Scientist: The target is a putative toxin from Flavobacterium branchiophilum: MGMVESVVSSSNEARGAVNLSRTSQNIIRVSKFSEKTLESFKRGNVKEAENIAKNGESKNYRKFDAVDNKTGKSGKYIPDAFKDNVMIEYKHVEKLSLTKQLRYGLEVAKNLQKNPVLRVPQKIVGNLSKPLIESGWDIQY

The starting minibinder is: SEEEKEEWEELEYMIQKMAGPNWKEVMKEMREFAKELISDEDVGYSPSEVIKLLKEIFEQLFEEFEKEMEKLLQ

Predicted structure:
């Protein structure tokens, strides 16, 4: 329904009045939530971008299309950073497997002709799955 | 359901990437927002309606944020 509410027939005013009340209250709530959320995105990304820039890397915000070779499904992948011919993914976790998102990352790196680098804490070396180790990600500690 | 679980996981992934270090704060505020919609007797959203609304809201926010960051990066 792309048409403006103002053209709706008056024969549905009672039902329309209830819907308008629900919509008006939700517009305010959605606007407040949206403003807070966008500001949170900005605060978080400024700090992360500063840290990545200290490493001589470029923080990435773009979504890239990918197809999962395992399932054939399409999806989106967001690399954390780029530097020269390297596409970088940071993971701060206690263990890691070859997830759907990391499979998307391999396809994105291939399409961009960049080396996929995955940076993880050194302490999780024993907690990486065999599929991830054998995946093609260049795992750095 | 499995479909709803997968949709939630995908939304969480996008929030983690877009909010970075603030992602837990965003998740907390999202839960508070959902509670307000469900608990308001005059408004009366069901949980499934809230999930659908959240997906629509975040899809728009991701696009708006991406556009703003592209302007900064040129």
């Amino acid at each position: 329904m792309g048409m403006v509410e103002s053209v709706v027939s008056s024969s549905n005013e009672a039902r329309g009045a209830v819907n308008l009340s629900r919509t008006s209250q939700n517009i305010i709530r959605v606007s407040k939530f949206s403003e807070k959320t966008l500001e949170s995105f900005k605060r978080g990304n400024v700090k992360e971008a500063e840290n990545i820039a200290k490493n001589g890397e470029s923080k990435n915000y773009r979504k890239f299309d990918a197809v999962d070779n395992k399932t054939g499904k399409s999806g989106k992948y967001i690399p954390d950073a780029f530097k020269d011919n390297v596409m970088i993914e940071y993971k701060h976790v206690e263990k890691l497997s070859l997830t759907k998102q990391l499979r998307y990352g391999l396809e994105v790196a291939k399409n961009l002709q960049k080396n996929p680098v995955l940076r993880v804490p050194q302490k999780i070396v024993g907690n990486l799955s065999k599929p991830l180790i054998e995946s093609g990600w260049d795992i750095q500690y | 359901s499995e479909e709803e679980k997968e949709e939630w996981e995908e939304l969480e992934y996008m929030i983690q990437k877009m909010a970075g270090p603030n992602w837990k704060e965003v998740m907390k505020e999202m839960r508070e927002f959902a509670k307000e919609l469900i608990s308001d007797e005059d408004v009366g959203y069901s949980p499934s309606e809230v999930i659908k609304l959240l997906k629509e809201i975040f899809e728009q926010l991701f696009e708006e944020f991406e556009k703003e960051m592209e302007k900064l990066l040129q």

All structures and outcomes here are computed predictions, with no experimental confirmation.

Evaluate how E to R at position 64 and E to K at position 66 affect the binder's affinity.

Colleague: Predicted affinity increases. Binder E64 rests against target L38, whereas R64 forms a salt bridge with target E35. K66 settles against target Y61, which the glutamate only grazed. Pairing opposite charges plausibly helps, but the pose also shifts, and neither substitution is tested alone. This becomes the parent sequence, the design each step builds on until another beats it.

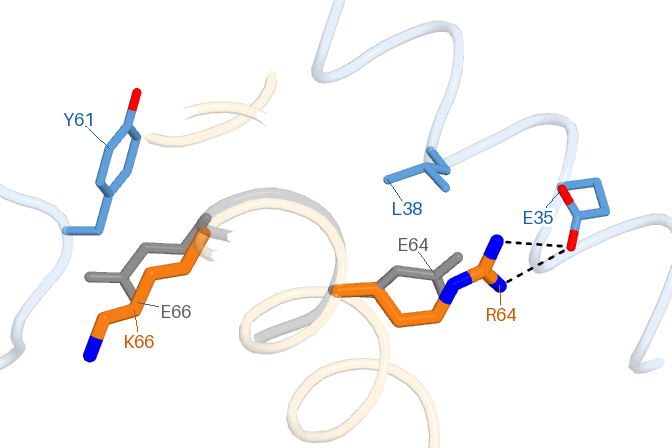
E to R at 64 and E to K at 66 near target E35, L38 and Y61, with the old binder overlaid on the new pose (old side chains gray, new orange, target blue). Each close-up shows one of several predicted models, with close polar atoms joined by dashes; the text follows the consensus of the predictions, so the two can differ.

Scientist: How would binding shift with W to F at position 8 and M to Y at position 30?

Colleague: It is predicted to weaken greatly. Binder F8 picks up target M3 and V4, and Y30 touches target F33 as methionine did. However, binder F58 loses target F33 and T37, so the bulkier tyrosine may disturb the packing nearby.

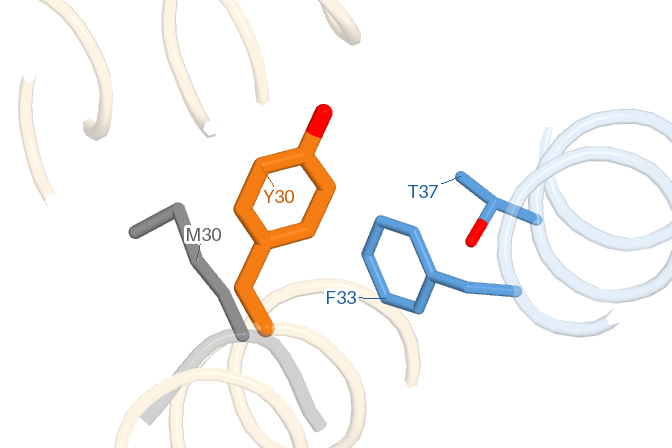
M to Y at 30, with target F33 and T37.

Scientist: True or false: with F to W at position 33 and E to D at position 68, the binder holds less tightly than the parent sequence.

Colleague: True, far less tightly in the prediction. Binder F33 lies against target R29, V30 and F33, while tryptophan keeps only the first two. D68 preserves the salt bridge to target K42, making the larger ring's fit the likelier problem.

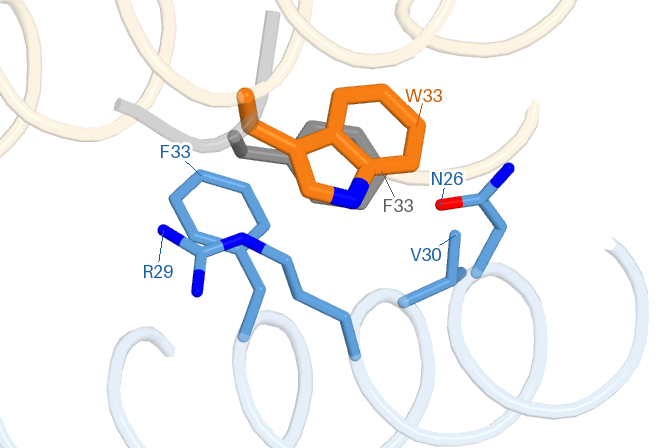
F to W at 33, with target N26, R29, V30 and F33.

Scientist: Do R to T at position 31 and I to M at position 57 strengthen the hold?

Colleague: No, modelled binding gets much weaker. Position 31 has no stable target contact either way. M57 keeps target V30 and F33 and adds S34, but binder N22 and E25 lose their polar links to target S40 and R43. The local contacts don't explain so large a drop.

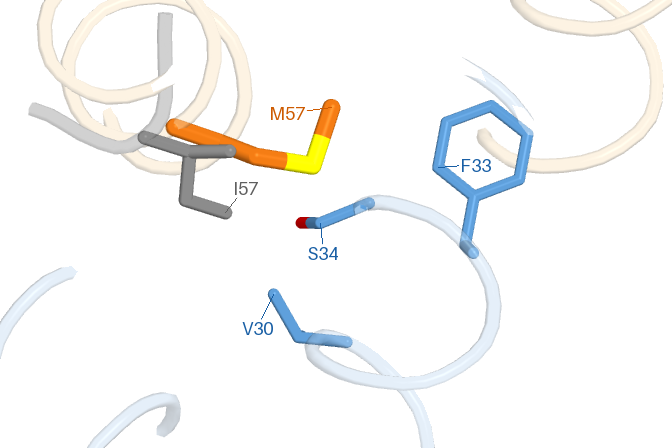
I to M at 57, with target V30, F33 and S34.

Scientist: Say the binder takes K to Q at position 35 and L to Q at position 61. Gain, loss or no real change?

Colleague: A predicted loss. Position 35 stays out of contact. Binder L61 sits on target S34 and T37, but glutamine moves to target F41, the pose shifts, and binder R64 loses its salt bridge. This helix face probably suits a nonpolar side chain better.

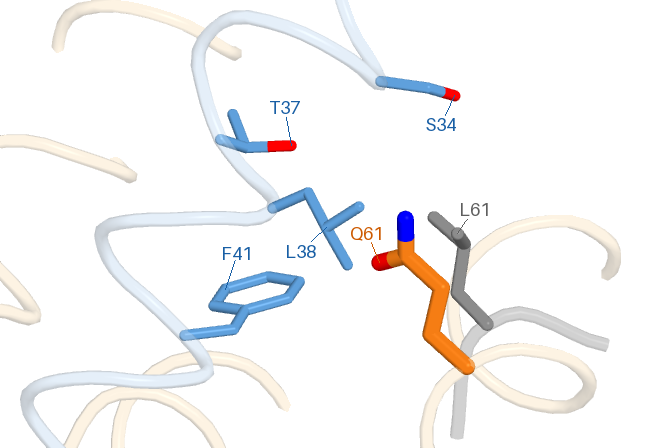
L to Q at 61, with target S34, T37, L38 and F41.

Scientist: Evaluate A to G at position 19, Y to M at position 45 and F to Y at position 62.

Colleague: There is no discernible effect on computed affinity, so the parent sequence stays. Binder Y62 adds a hydrogen bond to the backbone of target Y61 and reaches target K63 and I78. Meanwhile, G19 gives up most of alanine's contact with target F41, and M45 loses a faint touch on target N26. These effects may cancel.

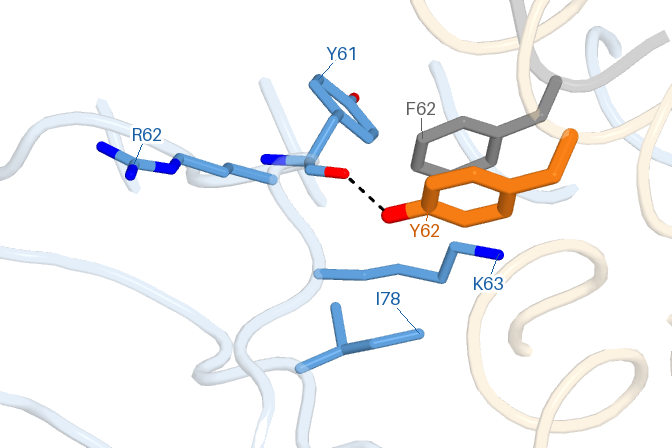
F to Y at 62, with target Y61, R62, K63 and I78.

Scientist: How would binding shift with A to G at position 19, P to S at position 21 and F to Y at position 62?

Colleague: It is expected to strengthen, and all three enter the parent sequence. G19 only skims the target, while Y62 hydrogen-bonds to the target backbone at Y61 and K63. Where proline leaned on target G44, S21 makes a backbone-to-backbone hydrogen bond; serine has the amide hydrogen that proline lacks. Given the previous step, serine may help, keeping binder Y45 may help, or both.

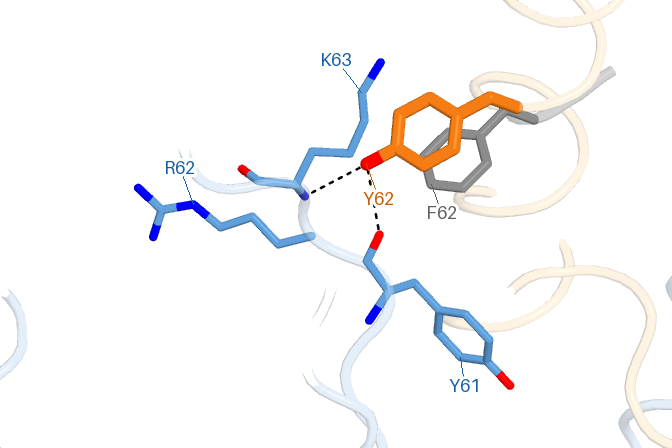
F to Y at 62, with target Y61, R62 and K63.

Scientist: True or false: L to M at position 61 with R to M at position 64 loosens binding.

Colleague: True, as modelled. M61 keeps leucine's contacts and adds target F41. M64 still touches target L38 but cannot form arginine's salt bridge with target E35. The extra packing apparently fails to make up for that charge pair.

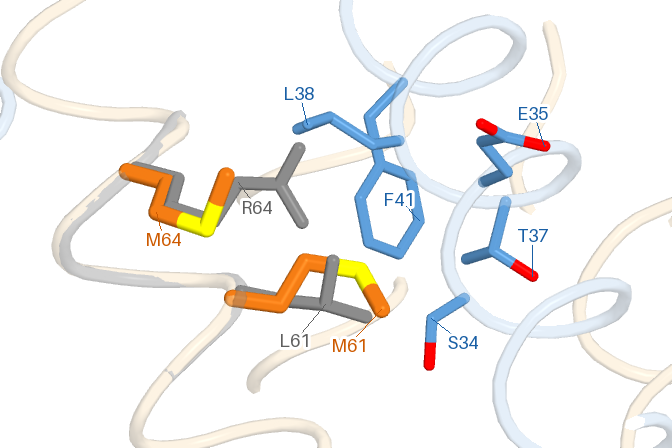
L to M at 61 and R to M at 64, with target E35, L38 and F41.

Scientist: Do F to Y at position 33 and F to M at position 58 strengthen the hold?

Colleague: No, predicted binding gets far weaker. Binder Y33 loses target V30, and M58 keeps target F41 but loses target F33 and T37. Both thin the hydrophobic packing, so either could be responsible.

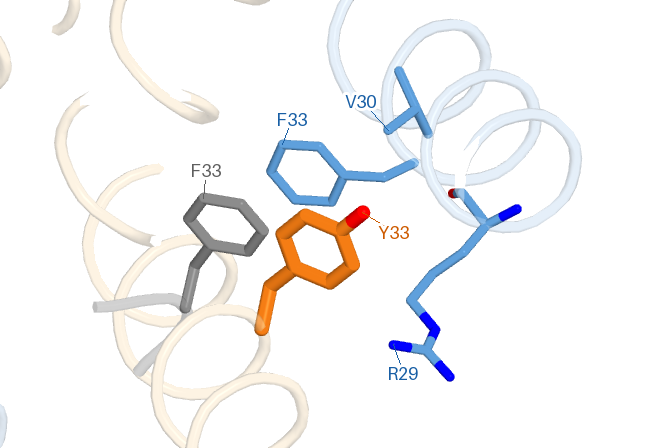
F to Y at 33, with target R29, V30 and F33.

Scientist: Suppose G to F at position 19 and V to Y at position 43. Gain, loss or no real change?

Colleague: A large computed loss. Y43 touches target R22 as valine did. F19 gains target T37, S40 and F41, but binder S21 and N22 lose their links to target G44, and binder V26 leaves target F41. The ring may wedge the neighboring loop away.

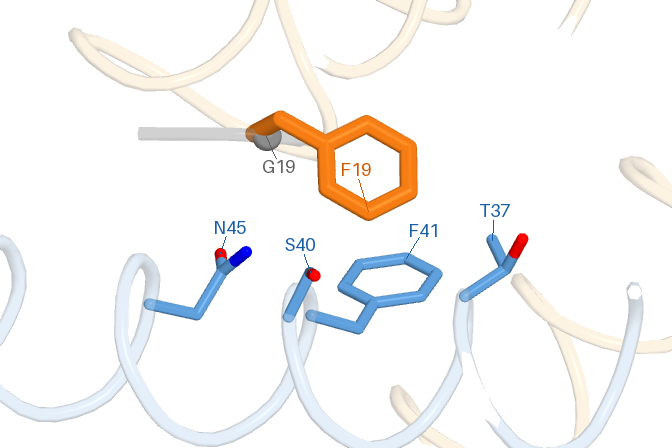
G to F at 19, with target T37, S40, F41 and N45.

Scientist: Evaluate Y to N at position 13, M to L at position 18 and Y to Q at position 62.

Colleague: Predicted affinity decreases sharply, and the pose shifts. N13 trades target Y77, I78 and Q101 for V93. L18 keeps target F41 but loses the backbone hydrogen bond to target N45, and Q62 loses both of tyrosine's bonds to the target backbone. No single substitution can be blamed.

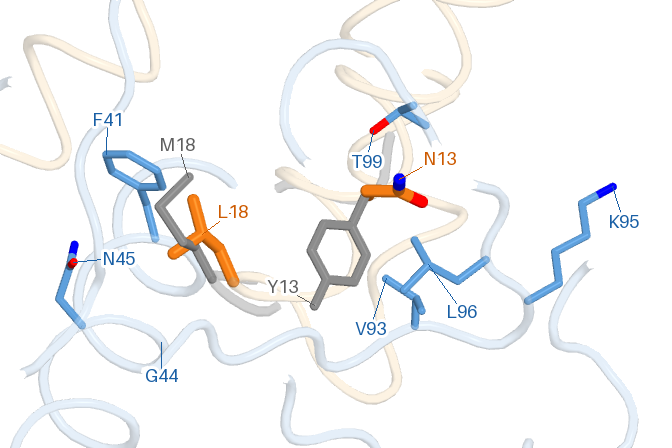
Y to N at 13 and M to L at 18 near target F41, N45 and V93, with the old binder overlaid on the new pose.

Scientist: How would binding shift with F to L at position 33 and M to A at position 69?

Colleague: It is expected to weaken greatly. L33 misses target V30, and A69 gives up methionine's packing against target K42, N45 and Y61. The pose moves too. Both replacements are probably too small to cover the same surface.

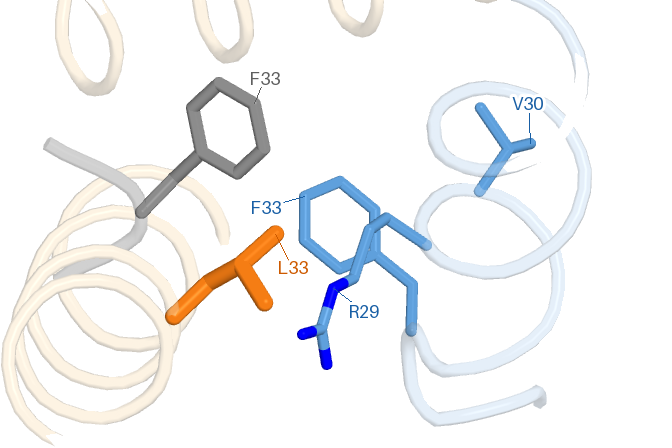
F to L at 33, with target R29, V30 and F33.

Scientist: True or false: Y to V at position 13 with K to I at position 66 binds less tightly than the parent sequence.

Colleague: True, by prediction. I66 keeps target Y61 and adds R62. V13 retains only target Q101, losing tyrosine's packing against target Y77 and I78 and its hydrogen bond to the I78 backbone. That seems the likelier cause.

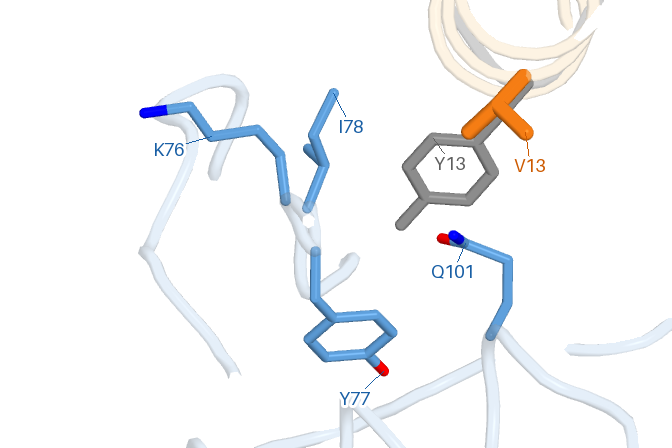
Y to V at 13, with target Y77, I78 and Q101.

Scientist: Do Y to F at position 13 and E to Q at position 68 strengthen the hold?

Colleague: No, modelled binding gets weaker. F13 keeps the ring's packing but has no hydroxyl to bond with the backbone of target I78. Q68 replaces the salt bridge to target K42 with a hydrogen bond. With packing preserved, at least one of those original polar interactions probably matters.

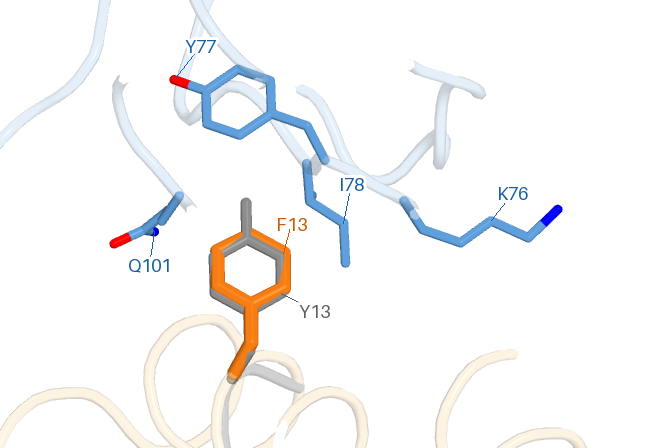
Y to F at 13, with target Y77, I78 and Q101.

Scientist: Say the binder takes E to D at position 36, I to V at position 57 and L to D at position 61. Gain, loss or no real change?

Colleague: A large predicted loss. Position 36 only brushes target R29 either way. V57 loses target F33, and D61 exchanges packing against target S34, T37 and L38 for a hydrogen bond to S34. Stripping water from a carboxylate there is probably costly.

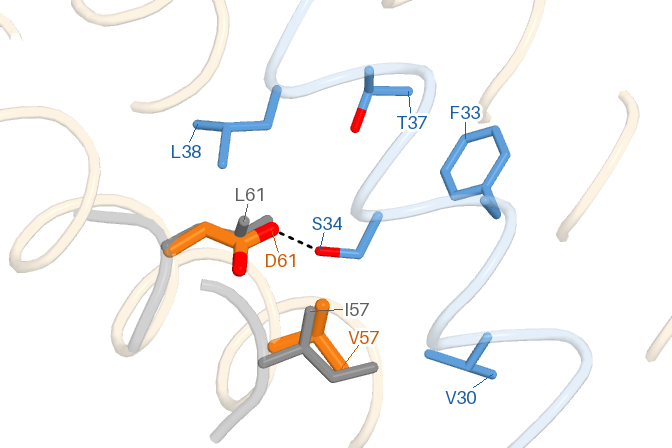
L to D at 61 and I to V at 57, with target V30, F33, S34, T37 and L38.

Scientist: Evaluate K to R at position 17 and L to M at position 37.

Colleague: Computed affinity decreases steeply. R17 keeps lysine's contacts with target I78, D80 and E89 but comes close to the positive charge of target K91. M37 presses onto target N26 and R29, while binder Y45 and Y62 lose hydrogen bonds to target N26 and K63. Repulsion and crowding could both contribute.

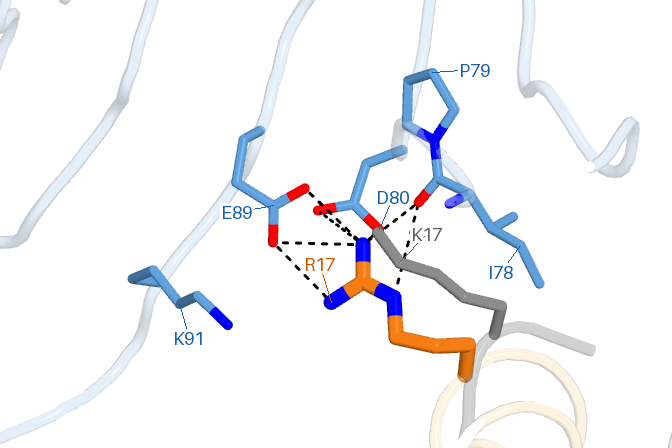
K to R at 17, with target I78, D80, E89 and K91.

Scientist: How would binding shift with E to Q at position 36 and E to P at position 68?

Colleague: It is predicted to weaken. Position 36 still just grazes target R29. P68 loses both the packing and the salt bridge with target K42, and proline may also distort the binder's third helix.

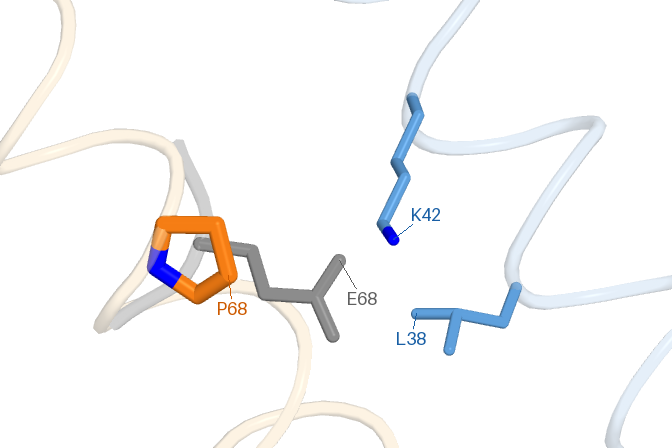
E to P at 68, with target L38 and K42.

Scientist: True or false: E to R at position 29 with L to F at position 53 loosens binding.

Colleague: False; predicted binding is far tighter, and both join the parent sequence. Binder R29 gives up glutamate's salt bridge with target K36, but lies along target F33 and K36 and hydrogen-bonds to target T37 and S40. F53 meets target V30 as leucine did, with a larger side chain. Arginine's reach and polar tip may explain the gain, though this step doesn't separate the two substitutions.

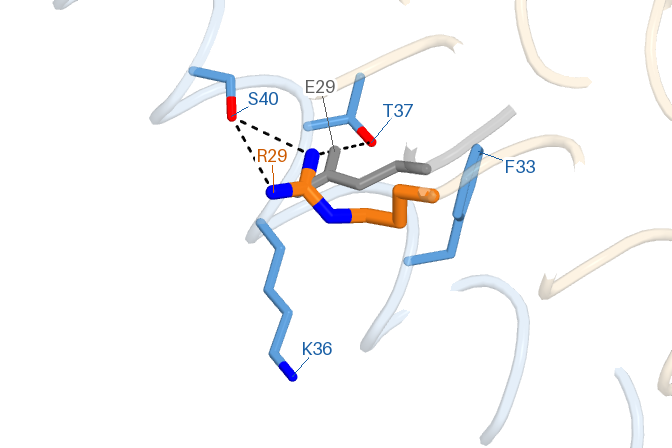
E to R at 29, with target F33, K36, T37 and S40.

Scientist: Do M to L at position 27, R to Y at position 29 and I to L at position 38 strengthen the hold?

Colleague: No, modelled binding gets weaker. Positions 27 and 38 have no lasting target contact before or after. Y29 still lies against target F33 and K36 but lacks the hydrogen bonds to target T37 and S40. That suggests those bonds matter, although the other substitutions could act indirectly.

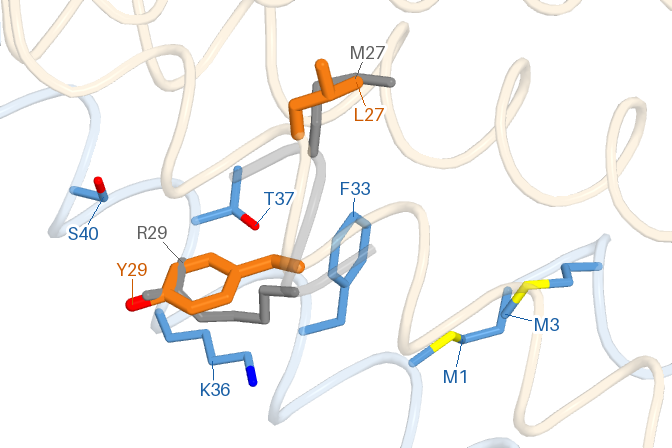
R to Y at 29 and M to L at 27, with target F33, K36, T37 and S40.

Scientist: Which design comes out best overall?

Colleague: The one carrying G19, S21, R29, F53, Y62, R64 and K66. It has a confidently modelled interface and is predicted to bind far better than the start: SEEEKEEWEELEYMIQKMGGSNWKEVMKRMREFAKELISDEDVGYSPSEVIKFLKEIFEQLYERFKKEMEKLLQ

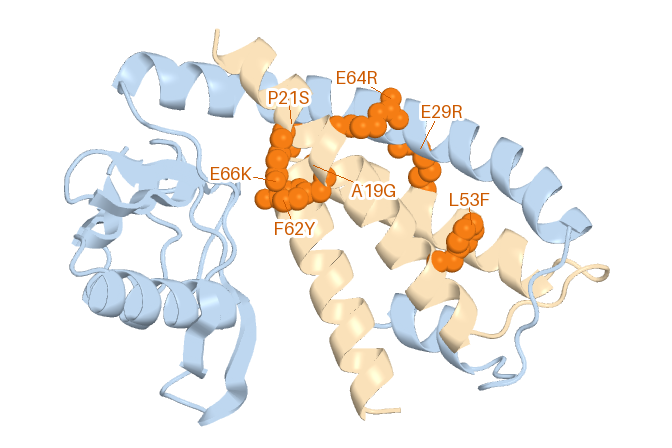
The final complex, with the target pale blue, the binder pale orange and side chains that differ from the start as orange spheres.

Scientist: What does this target want from a binder?

Colleague: The predictions favor hydrophobic cover for the target helix bearing V30, F33, T37 and F41. The binder supplies it with phenylalanines at 33, 53 and 58, methionines at 18 and 30, I57 and L61.

Around that patch they favor well-placed polar groups. Binder Y13 and Y62 hydrogen-bond to the target backbone, K17 pairs with target D80 and E89, R29 reaches target T37 and S40, and R64 pairs with target E35. Small residues at binder 19 and 21 suit the approach to target G44, and glutamate at 68 suits its place beside target K42.

They disfavor variants that replace binder F33 or Y13, put polar groups at 61, add bulk at 19 or 30, or bring in arginine at 17 or proline at 68. Extra contacts are no guarantee either, as methionine at 57 shows. Since every step combines substitutions, each single-position preference remains an inference.